# Editing a minibinder against a plant methyltransferase domain

The binder covers a largely hydrophobic surface made of beta strands, a neighbouring helix and nearby loops. This surface belongs to the target, a SAM-dependent MTase RsmB/NOP-type domain-containing protein from flowering plants (Mesangiospermae).

Target sequence: LMQLGLLTNGFKLLKTGGSLVYSTCSLTVAQNENVVQQFLSKHPSAELLKINPADSWPCRSGGIQKTLRFDPATSQTSGLFVAKFVKL

Starting binder, 65 residues: MMIFILIDKDGNAYVQVFLEGETEEERERELKERERVLKLLEKLLGLKNPKIEVNVDKDEEIKLN

Computed backbone of the complex, before any changes:
Amino acid sequence: LMQLGLLTNGFKLLKTGGSLVYSTCSLTVAQNENVVQQFLSKHPSAELLKINPADSWPCRSGGIQKTLRFDPATSQTSGLFVAKFVKL
Amino acid sequence: MMIFILIDKDGNAYVQVFLEGETEEERERELKERERVLKLLEKLLGLKNPKIEVNVDKDEEIKLN
Repeated sequence: LMQLGLLTNGFKLLKTGGSLVYSTCSLTVAQNENVVQQFLSKHPSAELLKINPADSWPCRSGGIQKTLRFDPATSQTSGLFVAKFVKL
Repeated sequence: MMIFILIDKDGNAYVQVFLEGETEEERERELKERERVLKLLEKLLGLKNPKIEVNVDKDEEIKLN
């Protein structure tokens, strides 16, 4: 997976305590949740972080806890997925 | 469009944008949408003065320069 290679490359550049955010404009599970799951399974030092937006933000939980999805109908976007990782 | 943001422990943010369009027209549409999406992400994540780099080449490697 191309996205997984980029995540791995970006994660290697982080120092311990740094964060990496993965975001796409795709609505598919294949480009979003599946990539996140594969990345986490291969990198035990990566941990998802909760993104603490204000309650009034037009988003919902993604298919994985701590990830976010902005649906086009309610968020004034074409669709957006956001996941944030910390490097332990 | 894919967006990768590296945030160091001091809060410095480095944003890498990868365009997925196959044609110039598709990539231009992605670039027009980019500003709205990046502003949303800056507010959501609390980024301060992010350094933004747009990657239109087929080089699919993230670099910090």

The binder's first strand pairs with the target's backbone at Ser19, Val21 and Ser23, while its helix lies against target Trp57, Phe70 and Leu80. All structures and binding outcomes here are computed, with no measurements behind them. Edits always name binder positions, and each trial is compared with the template, the best design so far.

## Trial 1: M2L and L40M

Predicted binding is about the same, so the template stays. In the first strand, Leu2 keeps methionine's contact with target Gln3 and adds Thr24. On the helix, Met40 holds target Phe70 but trades Trp57 and Leu80 for Thr77. These similarly sized hydrophobic replacements appear tolerated together.

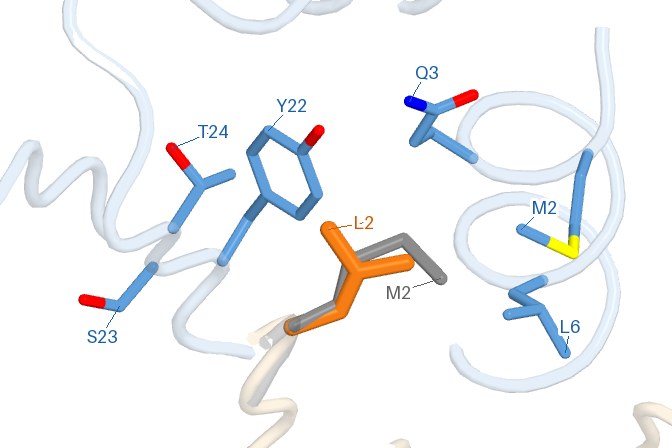
M2L near target Gln3 and Thr24, with the old side chain gray, the new one orange and target residues blue. Throughout, dashed lines are the polar contacts of just the one model drawn; the description keeps to bonds found in a majority of the models.

## Trial 2: F4Y and E60M

The prediction hardly moves, and neither edit is kept. Tyr4, in the first strand, preserves the ring's packing against target Leu6, Leu7 and Tyr22 and adds a hydrogen bond to the Gln3 backbone. Loop residue Met60 reaches target Met2. The new bond may only repay the cost of taking a hydroxyl out of water.

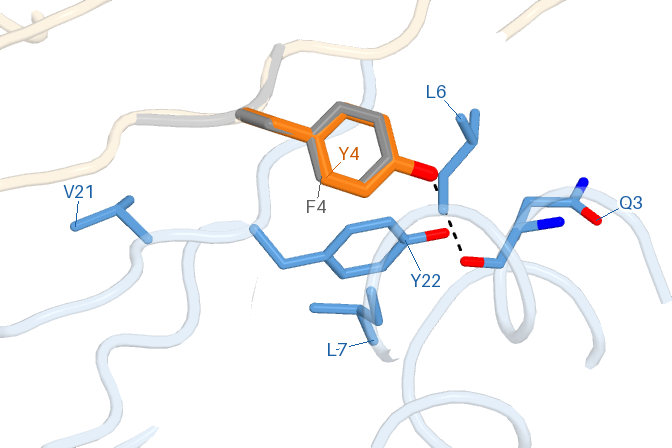
F4Y with target Gln3, Leu6, Leu7 and Tyr22.

## Trial 3: M1H and E61L

This pair comes out behind in the prediction. His1 retains methionine's backbone hydrogen bond and packing with target Cys25. In the C-terminal loop, Leu61 gains target Gly10, but binder Ile62 loses its packing on target Leu6 and its backbone hydrogen bond to Asn9. The new hydrophobic residue may displace its neighbour.

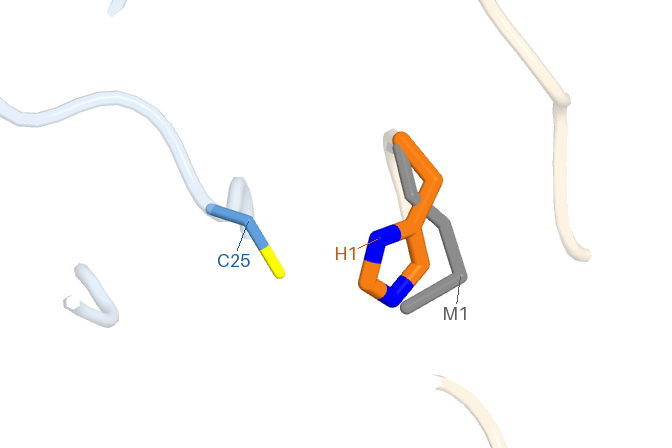
M1H beside target Cys25.

## Trial 4: E33D and L40I

Predicted affinity is essentially unchanged, and the template stands. Both edits lie on the helix. Asp33, like the glutamate, only grazes target Ser78. Ile40 keeps target Trp57 and Phe70 while giving up Leu80, suggesting that this patch accepts some variation in aliphatic shape.

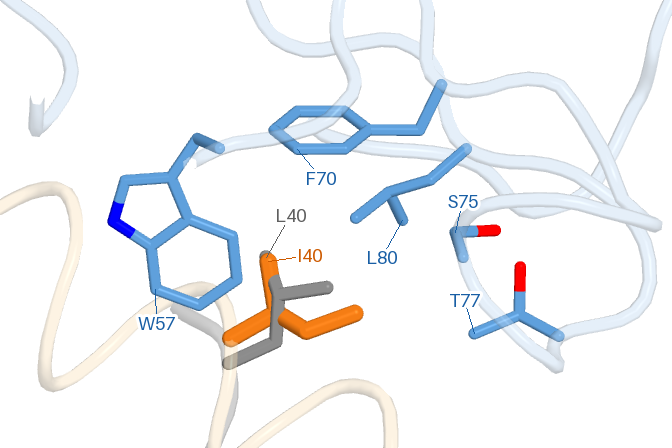
L40I with target Trp57, Phe70 and Leu80.

## Trial 5: F4W and L40A

The design is predicted to bind more weakly. Bulky Trp4 keeps target Leu6 but moves from Leu7 and Tyr22 to Gly10 and Leu20, and binder Ile62 loses target Asn9 and Gly10. Small Ala40 reaches only Trp57 of its former target partners. Crowding at one site or a gap at the other could be responsible.

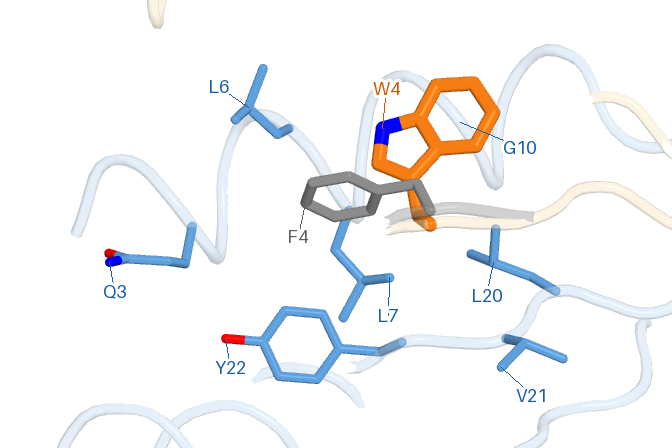
F4W among target Leu6, Leu7, Gly10, Leu20 and Tyr22.

## Trial 6: N55H and K58M

Predicted affinity increases, and this design becomes the template. Position 55, in the third strand, has no lasting target contact before or after. In the following loop, Met58 packs against target Met2, where lysine had no stable partner. That hydrophobic pairing is a plausible cause, though neither edit is tested alone.

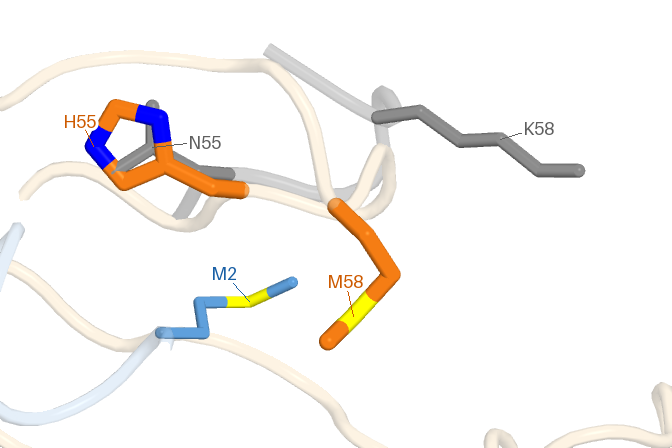
K58M and N55H, shown with target Met2.

## Trial 7: D8I and E20K

These edits are predicted to impair binding. At the end of the first strand, Asp8 only brushes target Gly18, whereas Ile8 packs and pairs backbones with Ser19. Loop position 20 moves from skimming target Gln31 to packing on Met2. However, the binder shifts and its Met1 loses target Cys25, so extending one end of the strand pairing may cost the other.

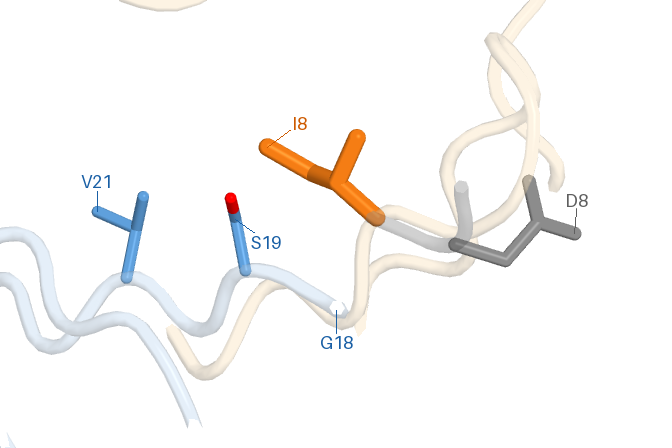
D8I near target Gly18, Ser19 and Val21.

## Trial 8: L6F and K9E

Predicted affinity decreases. Binder Leu6, in the first strand, fits among target Gly10, Leu13, Leu14 and Leu20. Phenylalanine retains only Gly10 and Leu20, perhaps because a flat ring matches this hollow poorly. In the next loop, Glu9 gives up lysine's packing on target Gly17. Binder Met58 and Ile62 also lose contacts.

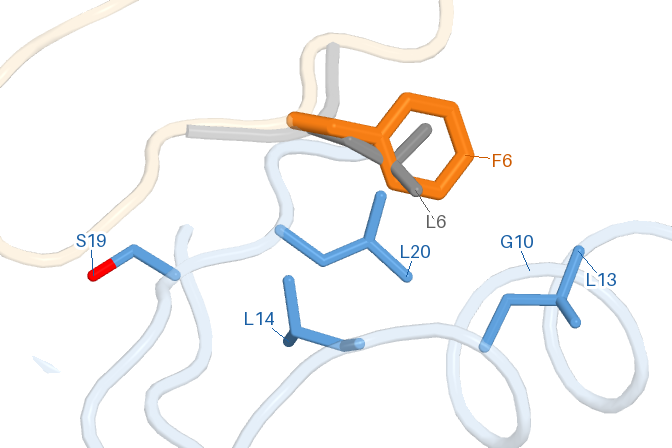
L6F among target Gly10, Leu13, Leu14 and Leu20.

## Trial 9: M1Q and L40F

The variant falls behind the template in the prediction. Polar Gln1 keeps the backbone bond to target Cys25 but loses the packing. Phe40 adds target Thr74 and Ser75 to leucine's partners, yet binder Leu41 loses target Leu80 and binder Leu44 loses Leu68. The larger ring may gain contacts at its neighbours' expense.

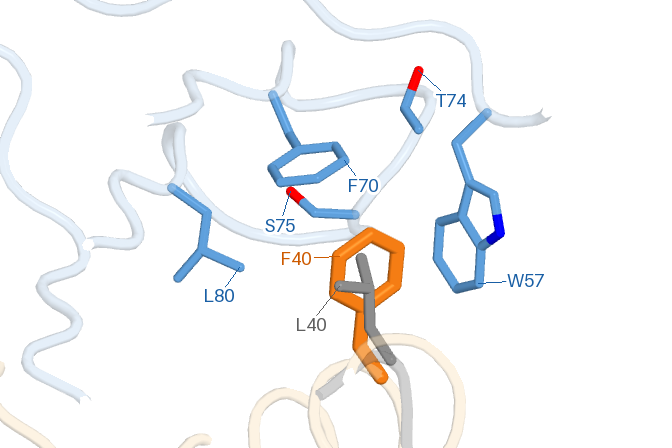
L40F with target Trp57, Phe70, Thr74, Ser75 and Leu80.

## Trial 10: L6Y and M58H

Weaker binding is predicted. Like phenylalanine, Tyr6 keeps target Gly10 and Leu20 but loses Leu13 and Leu14. The more polar His58 lets go of target Met2, and binder Ile62 loses target Leu6, Asn9 and Gly10. Either edit could account for the decline.

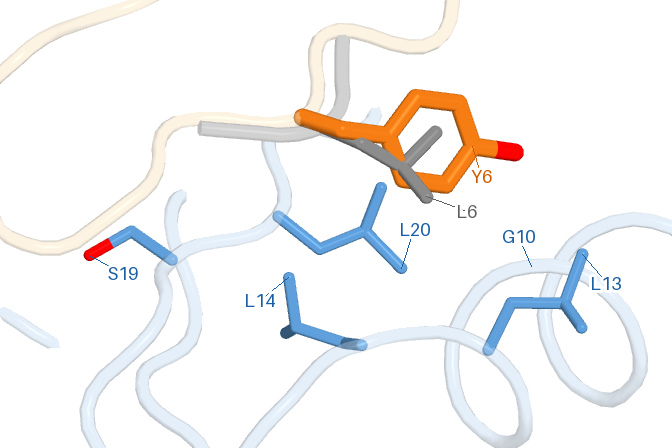
L6Y among target Gly10, Leu13, Leu14 and Leu20.

## Trial 11: L6A and R36D

Predicted binding is impaired. Ala6 scarcely reaches target Leu14 and Leu20, probably leaving leucine's hollow unfilled. On the helix, Arg36 donates a hydrogen bond to the backbone of target Gln76, which the shorter, negatively charged Asp36 does not replace.

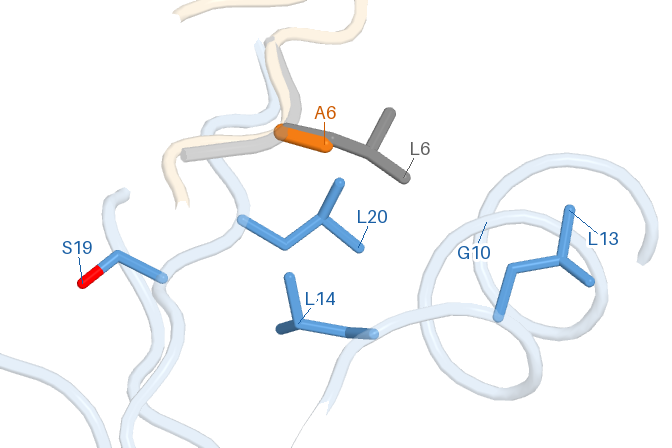
L6A with target Gly10, Leu13, Leu14 and Leu20.

## Trial 12: L45H and E61F

This design is predicted to bind less tightly. On the helix, His45 keeps target Val21 and adds Ile51 and Lys84, putting a polar ring in largely hydrophobic surroundings. Phe61 gains target Leu6, but binder Ile62 loses target Asn9 and Gly10, and binder Leu64 loses Leu13. As in trial 3, a hydrophobic residue at 61 accompanies a loosened tail.

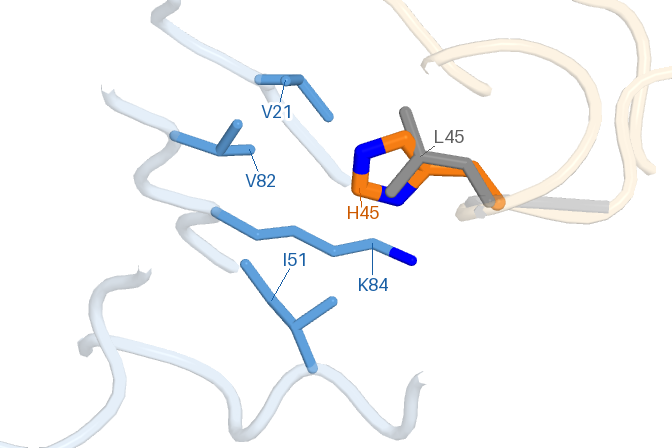
L45H near target Val21, Ile51 and Lys84.

## Trial 13: F18V and L44I

The pair comes out behind in predicted binding. In the second strand, Val18 loses phenylalanine's contact with target Leu6. On the helix, Leu44 nestles among target Ile51, Pro53, Trp57, Leu68, Phe70 and Val82, while Ile44 retains only Phe70. Isoleucine has the same volume but branches nearer the backbone, so shape appears to matter here.

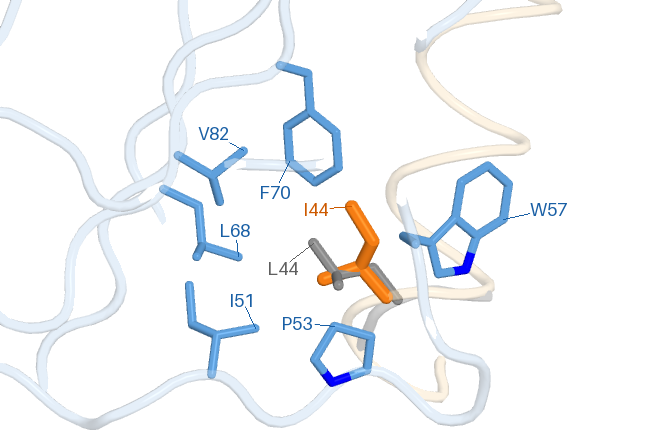
L44I among target Ile51, Pro53, Trp57, Leu68, Phe70 and Val82.

## Trial 14: I3V and F4Y

Predicted affinity drops. Val3 keeps the strand's backbone bond to target Ser23, and Tyr4 repeats its contacts from trial 2. Elsewhere, binder Leu6 loses target Leu13, and Ile62 loses target Asn9 and Gly10. The earlier tolerance of F4Y casts suspicion on the smaller valine, but both the template and the accompanying edit differ.

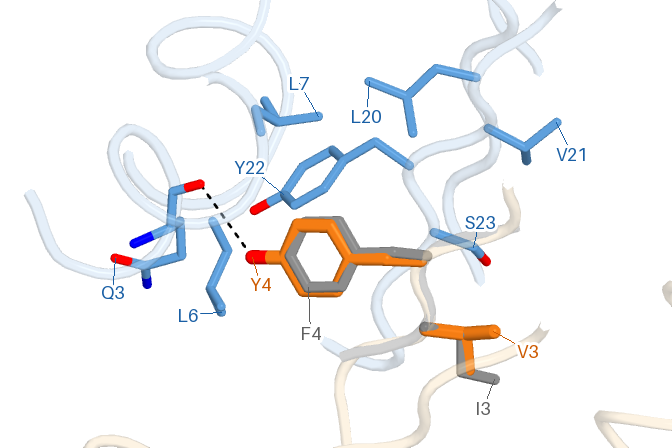
I3V and F4Y with target Gln3, Leu6, Leu7, Tyr22 and Ser23.

## Trial 15: L6V and F18I

The prediction is for weaker binding. Val6 only skims target Leu14 and Leu20, and Ile18 merely brushes target Leu6, where phenylalanine packed. Both side chains seem too short. Larger and smaller replacements for binder Leu6 alike lose their packing on target Leu13 and Leu14.

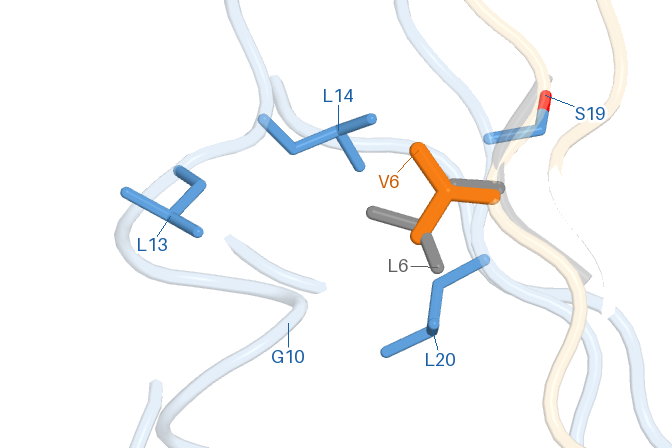
L6V with target Gly10, Leu13, Leu14 and Leu20.

## Trial 16: D59N and E60G

This design is predicted to bind more tightly and becomes the template. Both loop positions remain peripheral: Asn59 now grazes target Met2, and Gly60, like glutamate, grazes target Leu6. Farther away, binder Met2 gains target Thr24 and Gln31. The direct contacts explain little, but removing negative charge or adding flexibility may help the binder settle.

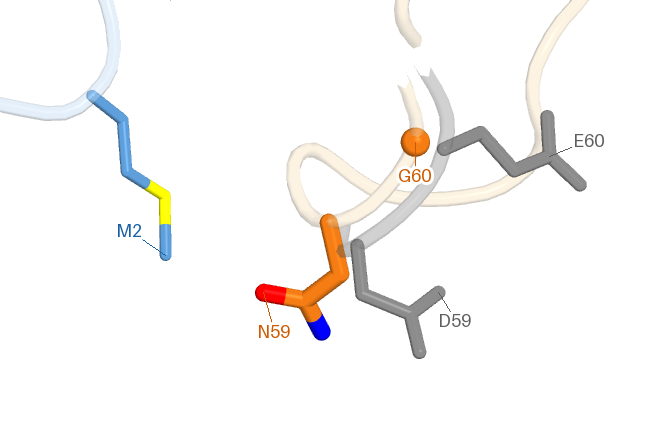
D59N and E60G, shown with target Met2.

## Trial 17: K9E and V37A

Predicted affinity decreases. Glu9 loses the packing on target Gly17 and only brushes Lys15. On the helix, Val37 rests on target Leu80, which alanine hardly reaches. Binder Met2 also loses its new contacts with target Thr24 and Gln31.

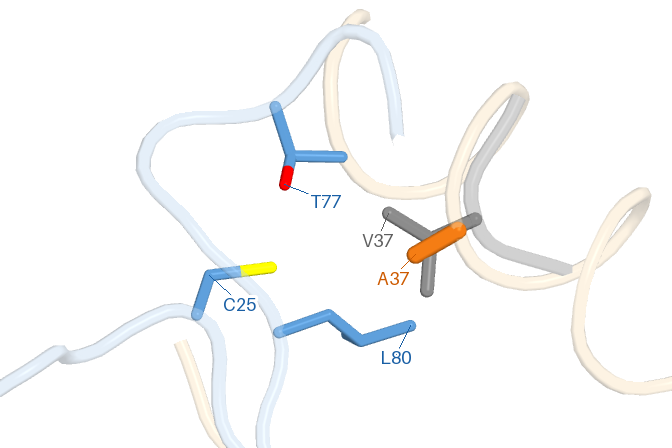
V37A near target Cys25, Thr77 and Leu80.

## Trial 18: K32E and V37A

The edits are predicted to impair binding. Helix position 32 makes no persistent target contact with either charge. Ala37 again falls short of packing on target Leu80, and binder Met2 again loses target Thr24 and Gln31, pointing toward the shared edit.

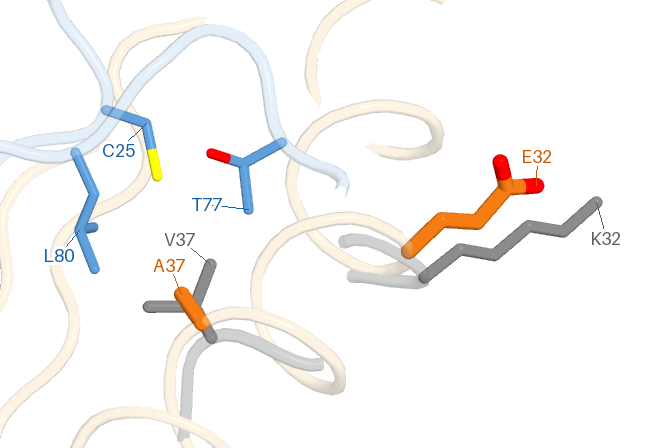
V37A and K32E, shown with target Cys25, Thr77 and Leu80.

## Trial 19: K9E and K32E

Predicted binding is about level with the template, which is retained. Position 9 trades target Gly17 for Lys15, and Glu32 has no stable partner. Since these charge reversals are tolerated together, V37A is the likely cause of the declines in trials 17 and 18, presumably through lost hydrophobic packing.

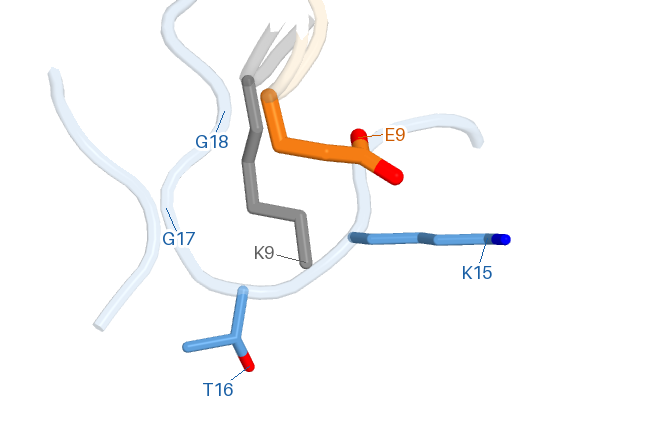
K9E near target Lys15, Thr16 and Gly17.

## What this target wants from a binder

The best design comes from trial 16 and carries N55H, K58M, D59N and E60G. It comes out ahead of the start in the prediction, and its interface is modelled with confidence.

Final binder: MMIFILIDKDGNAYVQVFLEGETEEERERELKERERVLKLLEKLLGLKNPKIEVHVDMNGEIKLN

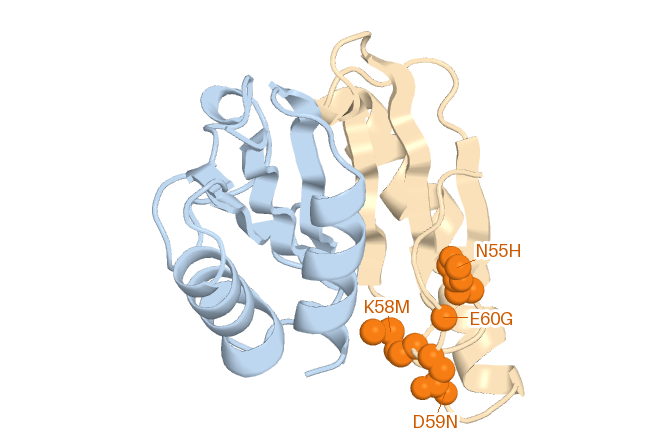
The final complex, with the target pale blue, the binder pale orange and side chains changed from the start as orange spheres.

The predictions favor a binder whose residues 1, 3, 5 and 7 pair backbones with target Cys25, Ser23, Val21 and Ser19. On the side facing the target's helix, they favor leucine at 6, phenylalanine at 18 and phenylalanine or possibly tyrosine at 4.

Along the binder's helix, they favor valine at 37 against target Leu80, a medium-sized nonpolar residue at 40, and leucine at 44 and 45. Arg36 supplies a hydrogen bond to the target backbone at the edge.

In the C-terminal loop, the favored combination places Met58 against target Met2, drops the negative charges at 59 and 60, and preserves Ile62's backbone bond to target Asn9, which many of the designs predicted to be weaker lose.

Because edits come in pairs, most individual preferences remain inferences. With that caution, the predictions argue against rings or short side chains at 6, alanine at 37, very small or aromatic residues at 40, isoleucine at 44 and bulky hydrophobic residues at 61.